A single leucine sits among the many charged side chains of this site, where a helix lies beside a strand. It belongs to the target, a glyoxalase/fosfomycin resistance/dioxygenase domain-containing protein from Pseudomonadota. Nothing here is measured: the structures are predicted, and every judgement of binding is inferred from them.

Target sequence: MIFERTGVILCTEKYDECVAFYSEVLDLPIIETLNDDHSKLTVLRFGGNTYLMVETGGKAITSGKSLSQNPVWLRFNVKSVEDAAVELLDKGIDVKTKKEVWGTVGDFKDPDGNMCSFREEPSGEPSY

Starting minibinder: GETPDQRAYREQLDMLERIGKRAKHVDPDKLRAFVEKHSDAPDASSEEEADRHLDALNDAFYGFIRAQRKAAQ

Computed backbone of the complex, before any changes:
Amino acid sequence: MIFERTGVILCTEKYDECVAFYSEVLDLPIIETLNDDHSKLTVLRFGGNTYLMVETGGKAITSGKSLSQNPVWLRFNVKSVEDAAVELLDKGIDVKTKKEVWGTVGDFKDPDGNMCSFREEPSGEPSY
Amino acid sequence: GETPDQRAYREQLDMLERIGKRAKHVDPDKLRAFVEKHSDAPDASSEEEADRHLDALNDAFYGFIRAQRKAAQ
Repeated sequence: MIFERTGVILCTEKYDECVAFYSEVLDLPIIETLNDDHSKLTVLRFGGNTYLMVETGGKAITSGKSLSQNPVWLRFNVKSVEDAAVELLDKGIDVKTKKEVWGTVGDFKDPDGNMCSFREEPSGEPSY
Repeated sequence: GETPDQRAYREQLDMLERIGKRAKHVDPDKLRAFVEKHSDAPDASSEEEADRHLDALNDAFYGFIRAQRKAAQ
């Protein structure tokens, strides 16, 4: 199998809030917005040959989803988790930091209650 | 010596202190008191217990931050 592009589709009843979160809080560029009578979607740049599509639908749990409700996390590698945590703190978002053996992470939630995670980009040559 | 779990806790507290020093509406004296209150790094008998200590520290920090912001109104 050879893929021209890959993506993640996030179906959310918090459509407007999630689009604003990913585009304005996390600064992901909007590529495309489509509206029809039955659904809305926004496609955001999610790295190299990858996109994040936010689409209407789904069920939010704004206090946070368990792994049984959503086992998928979105990872955002950053230069400094500390700097990223300060940015989000000023916007009222708690970033739970943790120093792991394999690196520093910072966990937070989107408006739908999905888990997002910063990881400090390893110096040198990452294996992924 | 300091155990690996105690080191991880202390390093997280140090990072939270640096974040707090950069946060808006946080009194430096109250931040120092917060850090002192949590400065005894707990030991842990399991990975799960160590993780619970780190979670509790994160929760306490953001509770402190919210209290500081409310007092600044």

The binder has 73 residues, so every residue numbered higher, including that leucine, Leu89, is the target's. Each step mutates the running best, initially the starting design, and is compared with it.

## Step 1: position 11

What does E11D, in the binder's first helix, do?

Prediction: Computed binding is about unchanged. Glu11 forms a salt bridge with target Lys99, which the shorter aspartate hardly reaches. The bridge appears dispensable, and the starting design stays.

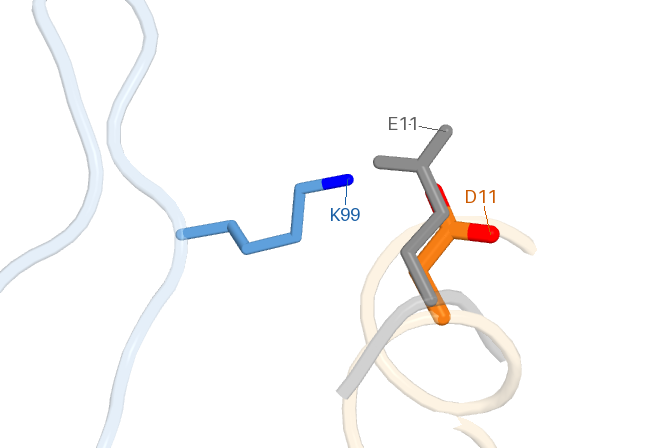
E11D near target Lys99, with the old side chain gray, the new one orange and target residues blue. Dashes in these pictures mark polar contacts in a single prediction; the text goes by what most predictions agree on, which may be fewer bonds.

## Step 2: position 11

How does E11Q compare?

Prediction: It scores level with the running best and is not kept. Glutamine retains glutamate's length without its charge and only grazes Lys99, again suggesting that this salt bridge contributes little.

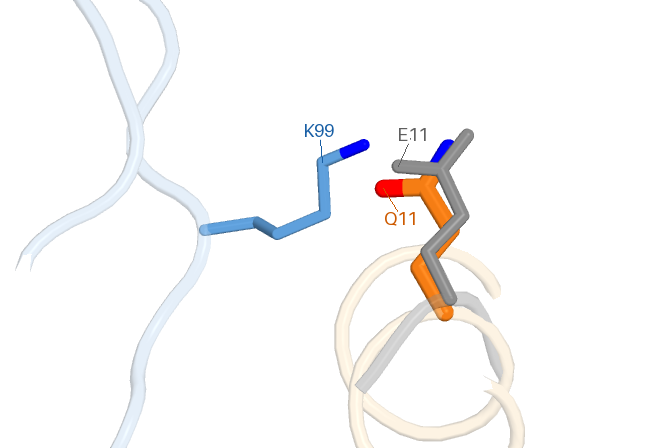
E11Q beside target Lys99.

## Step 3: positions 15 and 58

What follows from M15N/N58A?

Prediction: Computed binding goes down sharply, and the pair is dropped. Met15, in the first helix, lies against Glu82, Thr97 and Thr104, whereas the shorter, polar asparagine just brushes Thr97. In the third helix, Ala58 still touches Lys96 but loses Asn58's hydrogen bond to the Thr97 backbone. Arg22 gains a salt bridge to Glu82. Lost methionine packing is a plausible cause, though neither mutation is tested alone.

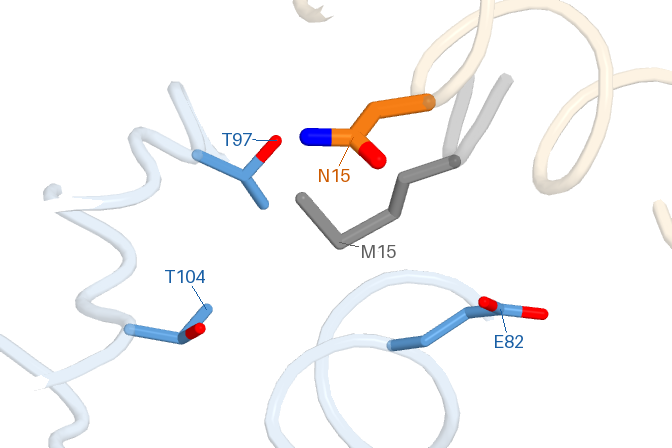
M15N with target Glu82, Thr97 and Thr104.

## Step 4: positions 11 and 12

How does E11D/Q12K fare?

Prediction: It scores below the running best and is set aside. Asp11 has no lasting target contact. Lys12 hydrogen-bonds to the Thr97 backbone, which Gln12 only skims, but Leu54 loses its packing against Lys98. Since E11D alone is neutral, suspicion falls on Q12K or the combination, perhaps because it brings positive charge near Lys98 and Lys99.

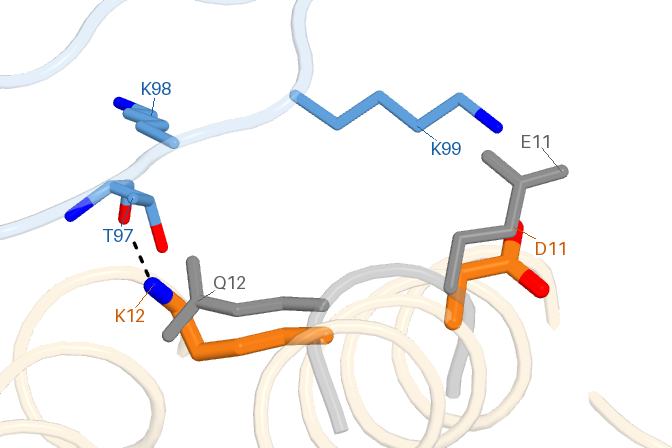
Q12K and E11D with target Thr97, Lys98 and Lys99.

## Step 5: position 65

What is the effect of I65L, in the third helix?

Prediction: The modelled interaction gets much weaker, so Ile65 stays. Leucine rests against Leu89, which isoleucine scarcely touches. However, Tyr62 trades its contact with Leu89 for one with Lys96, Arg69 loses its hydrogen bond to the Leu89 backbone, and Arg18 stops packing against Glu82. Gln12 and Met15 gain strand contacts. The different branching may shift how the whole binder sits.

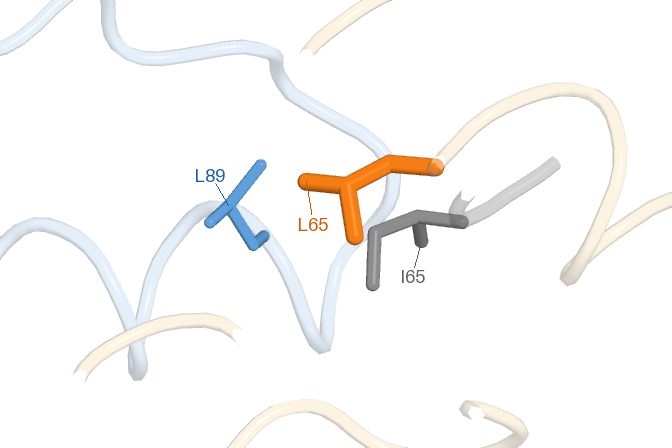
I65L next to target Leu89.

## Step 6: position 59

What happens with D59E, also in the third helix?

Prediction: The variant is less likely to bind, by the model, and is discarded. Both acids form a salt bridge with Lys96, and the only contact lost is Arg18's packing against Glu82. These contacts do not readily explain the decline.

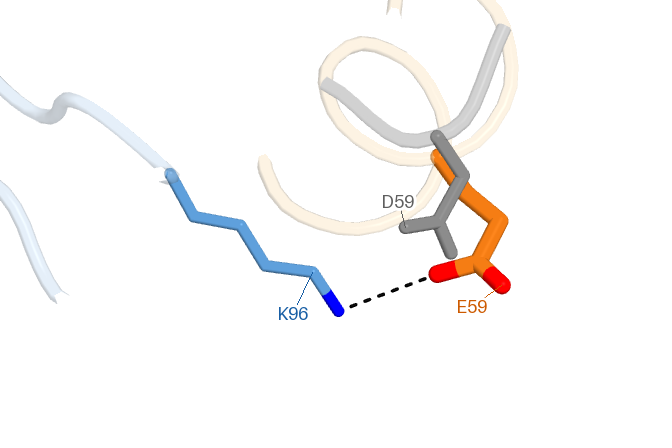
D59E facing target Lys96.

## Step 7: position 62

How does Y62I affect the design?

Prediction: Computed binding goes up, and Y62I enters the running best. In the third helix, Tyr62 covers Leu89, Asp94 and Val95 and hydrogen-bonds to the Val95 backbone. Isoleucine instead lies against Asp94 and Lys96. Met15 now reaches Lys98 and Ile19 meets Glu82 and Thr97, although Arg18 loses its packing against Glu82. A smaller aliphatic side chain may let the first helix settle more snugly.

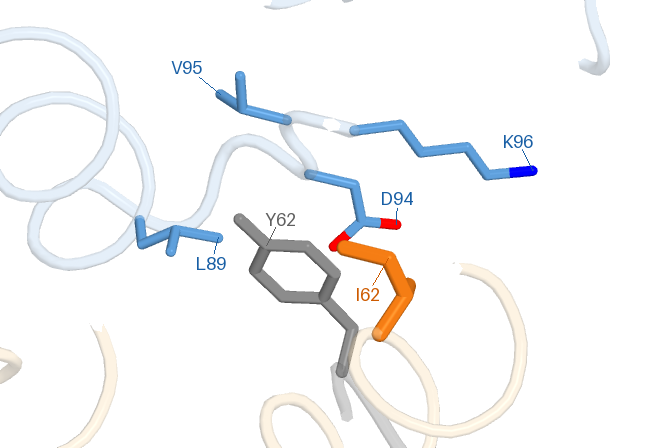
Y62I among target Leu89, Asp94, Val95 and Lys96.

## Step 8: positions 23 and 58

What does A23L/N58V bring?

Prediction: This design is expected to be a stronger binder, and both mutations are carried forward. In the loop after the first helix, Ala23 makes only glancing contact with Val86 and Asp90, while leucine nestles against Val86 and Leu89. Val58 exchanges asparagine's hydrogen bond to the Thr97 backbone for packing against Lys96. Glu11 and Met15 gain packing against Lys99, while Ile19 leaves Val86, Gln12 loses a hydrogen bond to Thr97, and Asp51 nears the like-charged Glu100. Added nonpolar contact probably helps, but the credit cannot be divided.

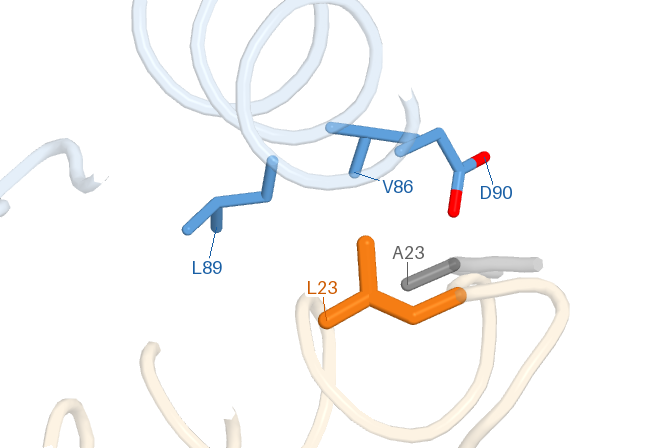
A23L with target Val86, Leu89 and Asp90.

## Step 9: position 22

What comes of R22Y, in the first helix?

Prediction: It scores far below the running best and is rejected. Arg22 lies along Asp83 and Val86 and forms a salt bridge with Asp83. With tyrosine, the model finds no reliable binding arrangement. Losing a positive charge beside this acidic helix is a likely reason.

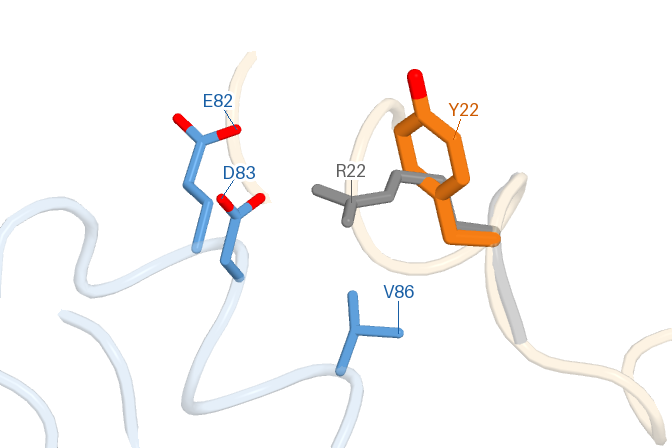
R22Y laid onto the earlier design's pose, with target Glu82, Asp83 and Val86.

## Step 10: position 24

How does the loop mutation K24F turn out?

Prediction: Computed binding falls steeply, so Lys24 remains. The lysine rests against Asp90 and shares a backbone hydrogen bond with it. The phenylalanine variant cannot be placed with confidence. An aromatic ring may suit this acidic spot poorly, or may disturb the loop.

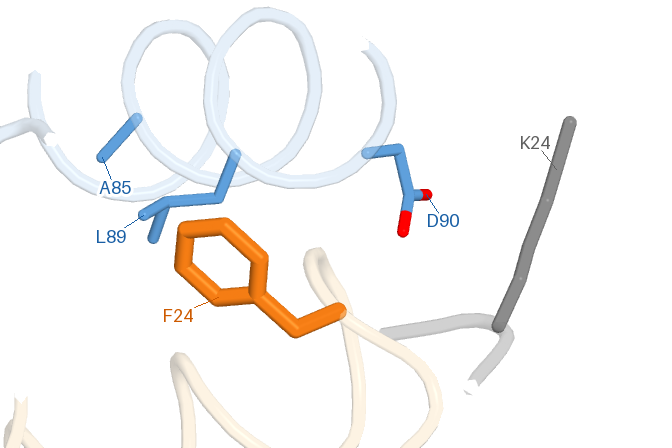
K24F overlaid on the earlier design's pose, with target Ala85, Leu89 and Asp90.

## Step 11: position 66

What does R66H do in the third helix?

Prediction: The modelled interaction is about as strong as before, and Arg66 is retained. Histidine replaces the salt bridge to Asp94 with a hydrogen bond and packing against the same residue. A polar partner seems sufficient here.

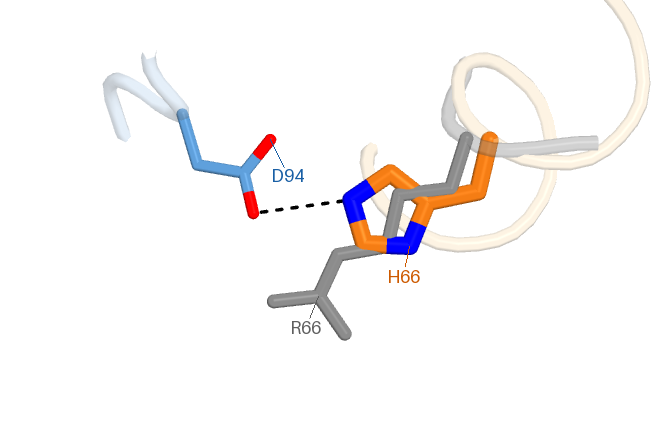
R66H beside target Asp94.

## Step 12: position 39

Where does S39A leave the design?

Prediction: It scores about the same and is not adopted. Neither serine nor alanine at this loop position keeps any contact with the target, which fits the lack of effect.

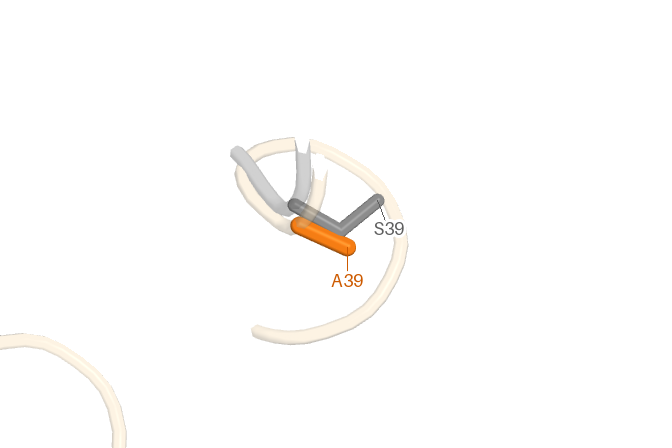
S39A, with no target residue close enough to draw.

## Step 13: positions 12 and 16

What results from Q12D/L16T, both in the first helix?

Prediction: The variant is expected to be a weaker binder and is left behind. In the running best, Gln12 hydrogen-bonds to the backbones of Thr97 and Lys99 and leans on Lys98. Aspartate keeps all but the Thr97 bond. Thr16 loses leucine's faint touch on Thr97, and Asp51 moves away from Glu100. Either shortened side chain could be responsible.

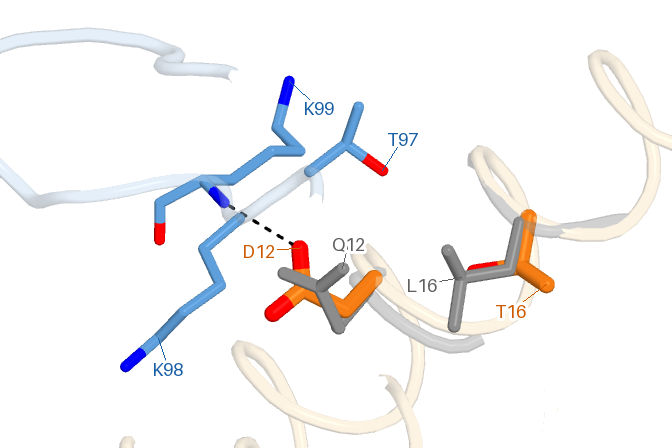
Q12D and L16T with target Thr97, Lys98 and Lys99.

## Step 14: position 16

How does L16K perform?

Prediction: By the model, it is far less likely to bind, and Leu16 stays. The leucine only grazes Thr97, yet the lysine variant has no dependable placement on the target. Direct contacts explain little, so Leu16 may instead support the binder's own hydrophobic packing.

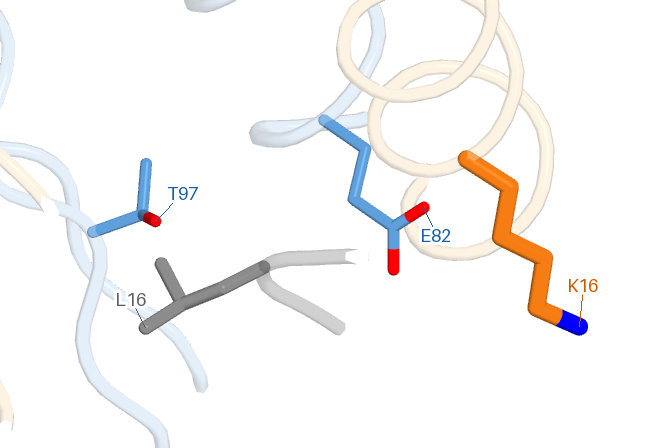
L16K superimposed on the earlier design's pose, with target Glu82 and Thr97.

## Step 15: positions 12 and 22

What is the outcome of Q12N/R22K?

Prediction: Computed binding holds steady, and the running best stands. Asn12 keeps the hydrogen bond to the Lys99 backbone, loses the one to Thr97, and packs against Lys99 instead of Lys98. Lys22 preserves the Asp83 salt bridge and Val86 contact. Ile19 regains Val86, while Glu11 parts from Lys99, Met15 from Thr104, and Asp51 loses its bridge to Lys98. Unlike tyrosine, lysine retains the charge that position 22 seems to need.

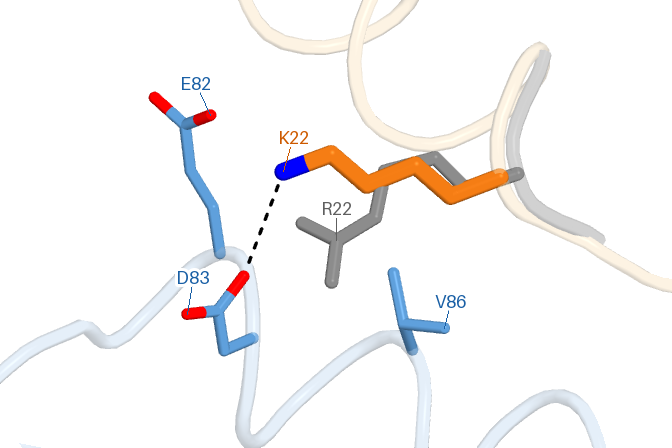
R22K with target Glu82, Asp83 and Val86.

## Step 16: positions 58 and 62

What changes with V58I/I62L?

Prediction: The pair scores on a par with the running best and is not kept. Ile58 adds Lys98 to its Lys96 contact, and Leu62 adds Val95 to Asp94 and Lys96, but Arg69 loses its salt bridge to Asp94. These positions appear to tolerate similar aliphatic side chains.

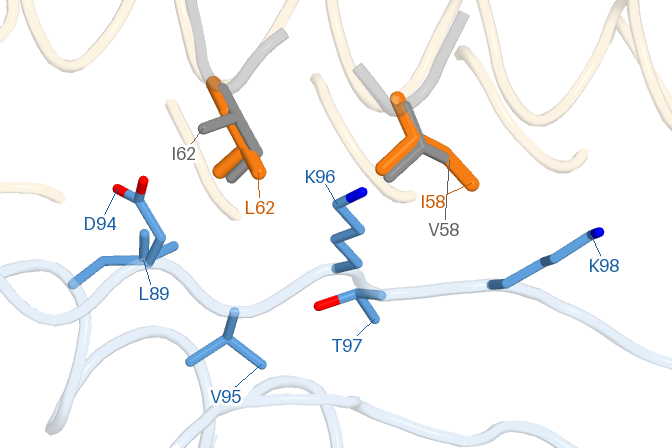
I62L and V58I with target Leu89, Asp94, Val95, Lys96, Thr97 and Lys98.

## Step 17: position 22

What effect does R22M have?

Prediction: The modelled interaction weakens greatly, and Arg22 remains. Methionine is long and flexible but cannot reproduce arginine's salt bridge with Asp83, and no trustworthy complex emerges. Alongside the tyrosine and lysine variants, this points to charge mattering more than shape.

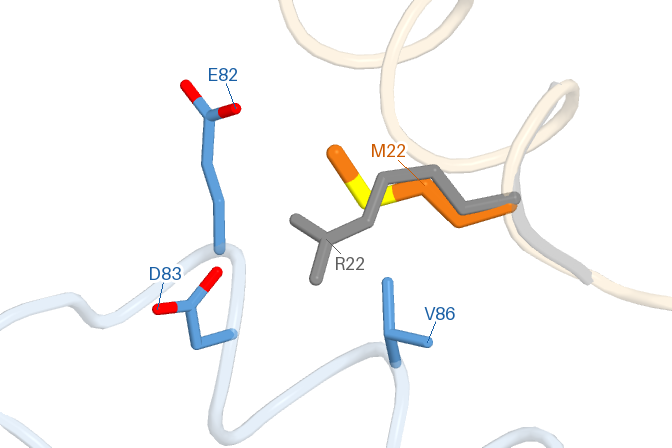
R22M laid over the earlier design's pose, with target Glu82, Asp83 and Val86.

## Step 18: positions 22 and 54

How does R22K/L54I compare?

Prediction: It is about equally likely to bind, by the model, so nothing is carried forward. Lys22 again pairs with Asp83 and touches Val86. In the third helix, Ile54 rests against Lys98 as leucine does. Ile19 regains Val86, and one like-charge encounter, Asp51 with Glu100, gives way to another, Arg18 with Lys99. Both mutations seem to preserve the relevant chemistry.

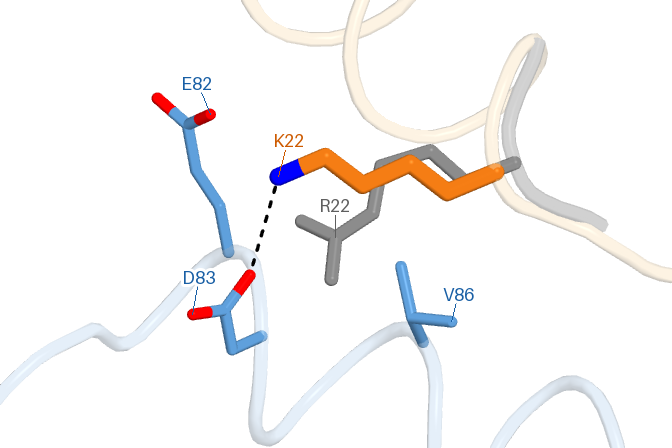
R22K near target Glu82, Asp83 and Val86.

## Step 19: positions 23 and 62

What follows from L23A/I62F?

Prediction: Computed binding goes down, and the pair is dropped. Ala23 gives up leucine's packing against Val86 and Leu89, merely skimming Leu89 and Asp90. Phe62 extends isoleucine's contacts to Leu89 and Val95, but Arg69 loses its hydrogen bond to the Leu89 backbone. The decline could reflect the smaller loop residue, the return of an aromatic ring, or both.

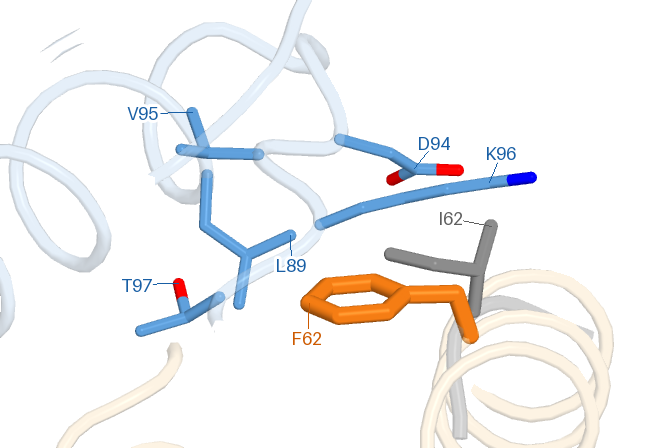
I62F among target Leu89, Asp94, Val95, Lys96 and Thr97.

## The resulting design

The overall best is A23L/N58V/Y62I, from steps 7 and 8. It scores far above the starting design, and its predicted interface is confident.

Final sequence: GETPDQRAYREQLDMLERIGKRLKHVDPDKLRAFVEKHSDAPDASSEEEADRHLDALVDAFIGFIRAQRKAAQ

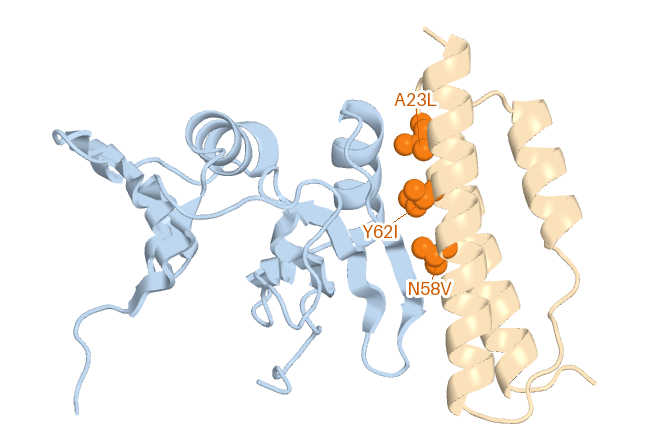
The whole final complex, with the target pale blue, the binder pale orange and side chains that differ from the start as orange spheres.

## What this target wants

Along the target's acidic helix, the predictions favor positive charge: arginine or lysine at binder position 22 for Asp83, and lysine at 24 beside Asp90. Arg18 also pairs with Glu82, although that position is never mutated.

They also favor nonpolar packing across the helix and strand: Met15 against Glu82, Thr97 and Thr104, Leu23 against Val86 and Leu89, and medium aliphatic side chains at 58 and 62 against Lys96. Of these, only position 62 is tested alone. Around them, the favored design has a neutral amide at 12 for the strand backbone, Asp59 for Lys96, a polar partner for Asp94 at 66, and Arg69 reaching Asp94 and the Leu89 backbone. Positions 11 and 39 tolerate the mutations tried.

The predictions argue against uncharged residues at 22, phenylalanine at 24, lysine at 16 and, more tentatively, charge at 12 or aromatic rings at 62. Even the conservative I65L and D59E lower computed binding in the starting design, so similar chemistry does not guarantee a similar fit.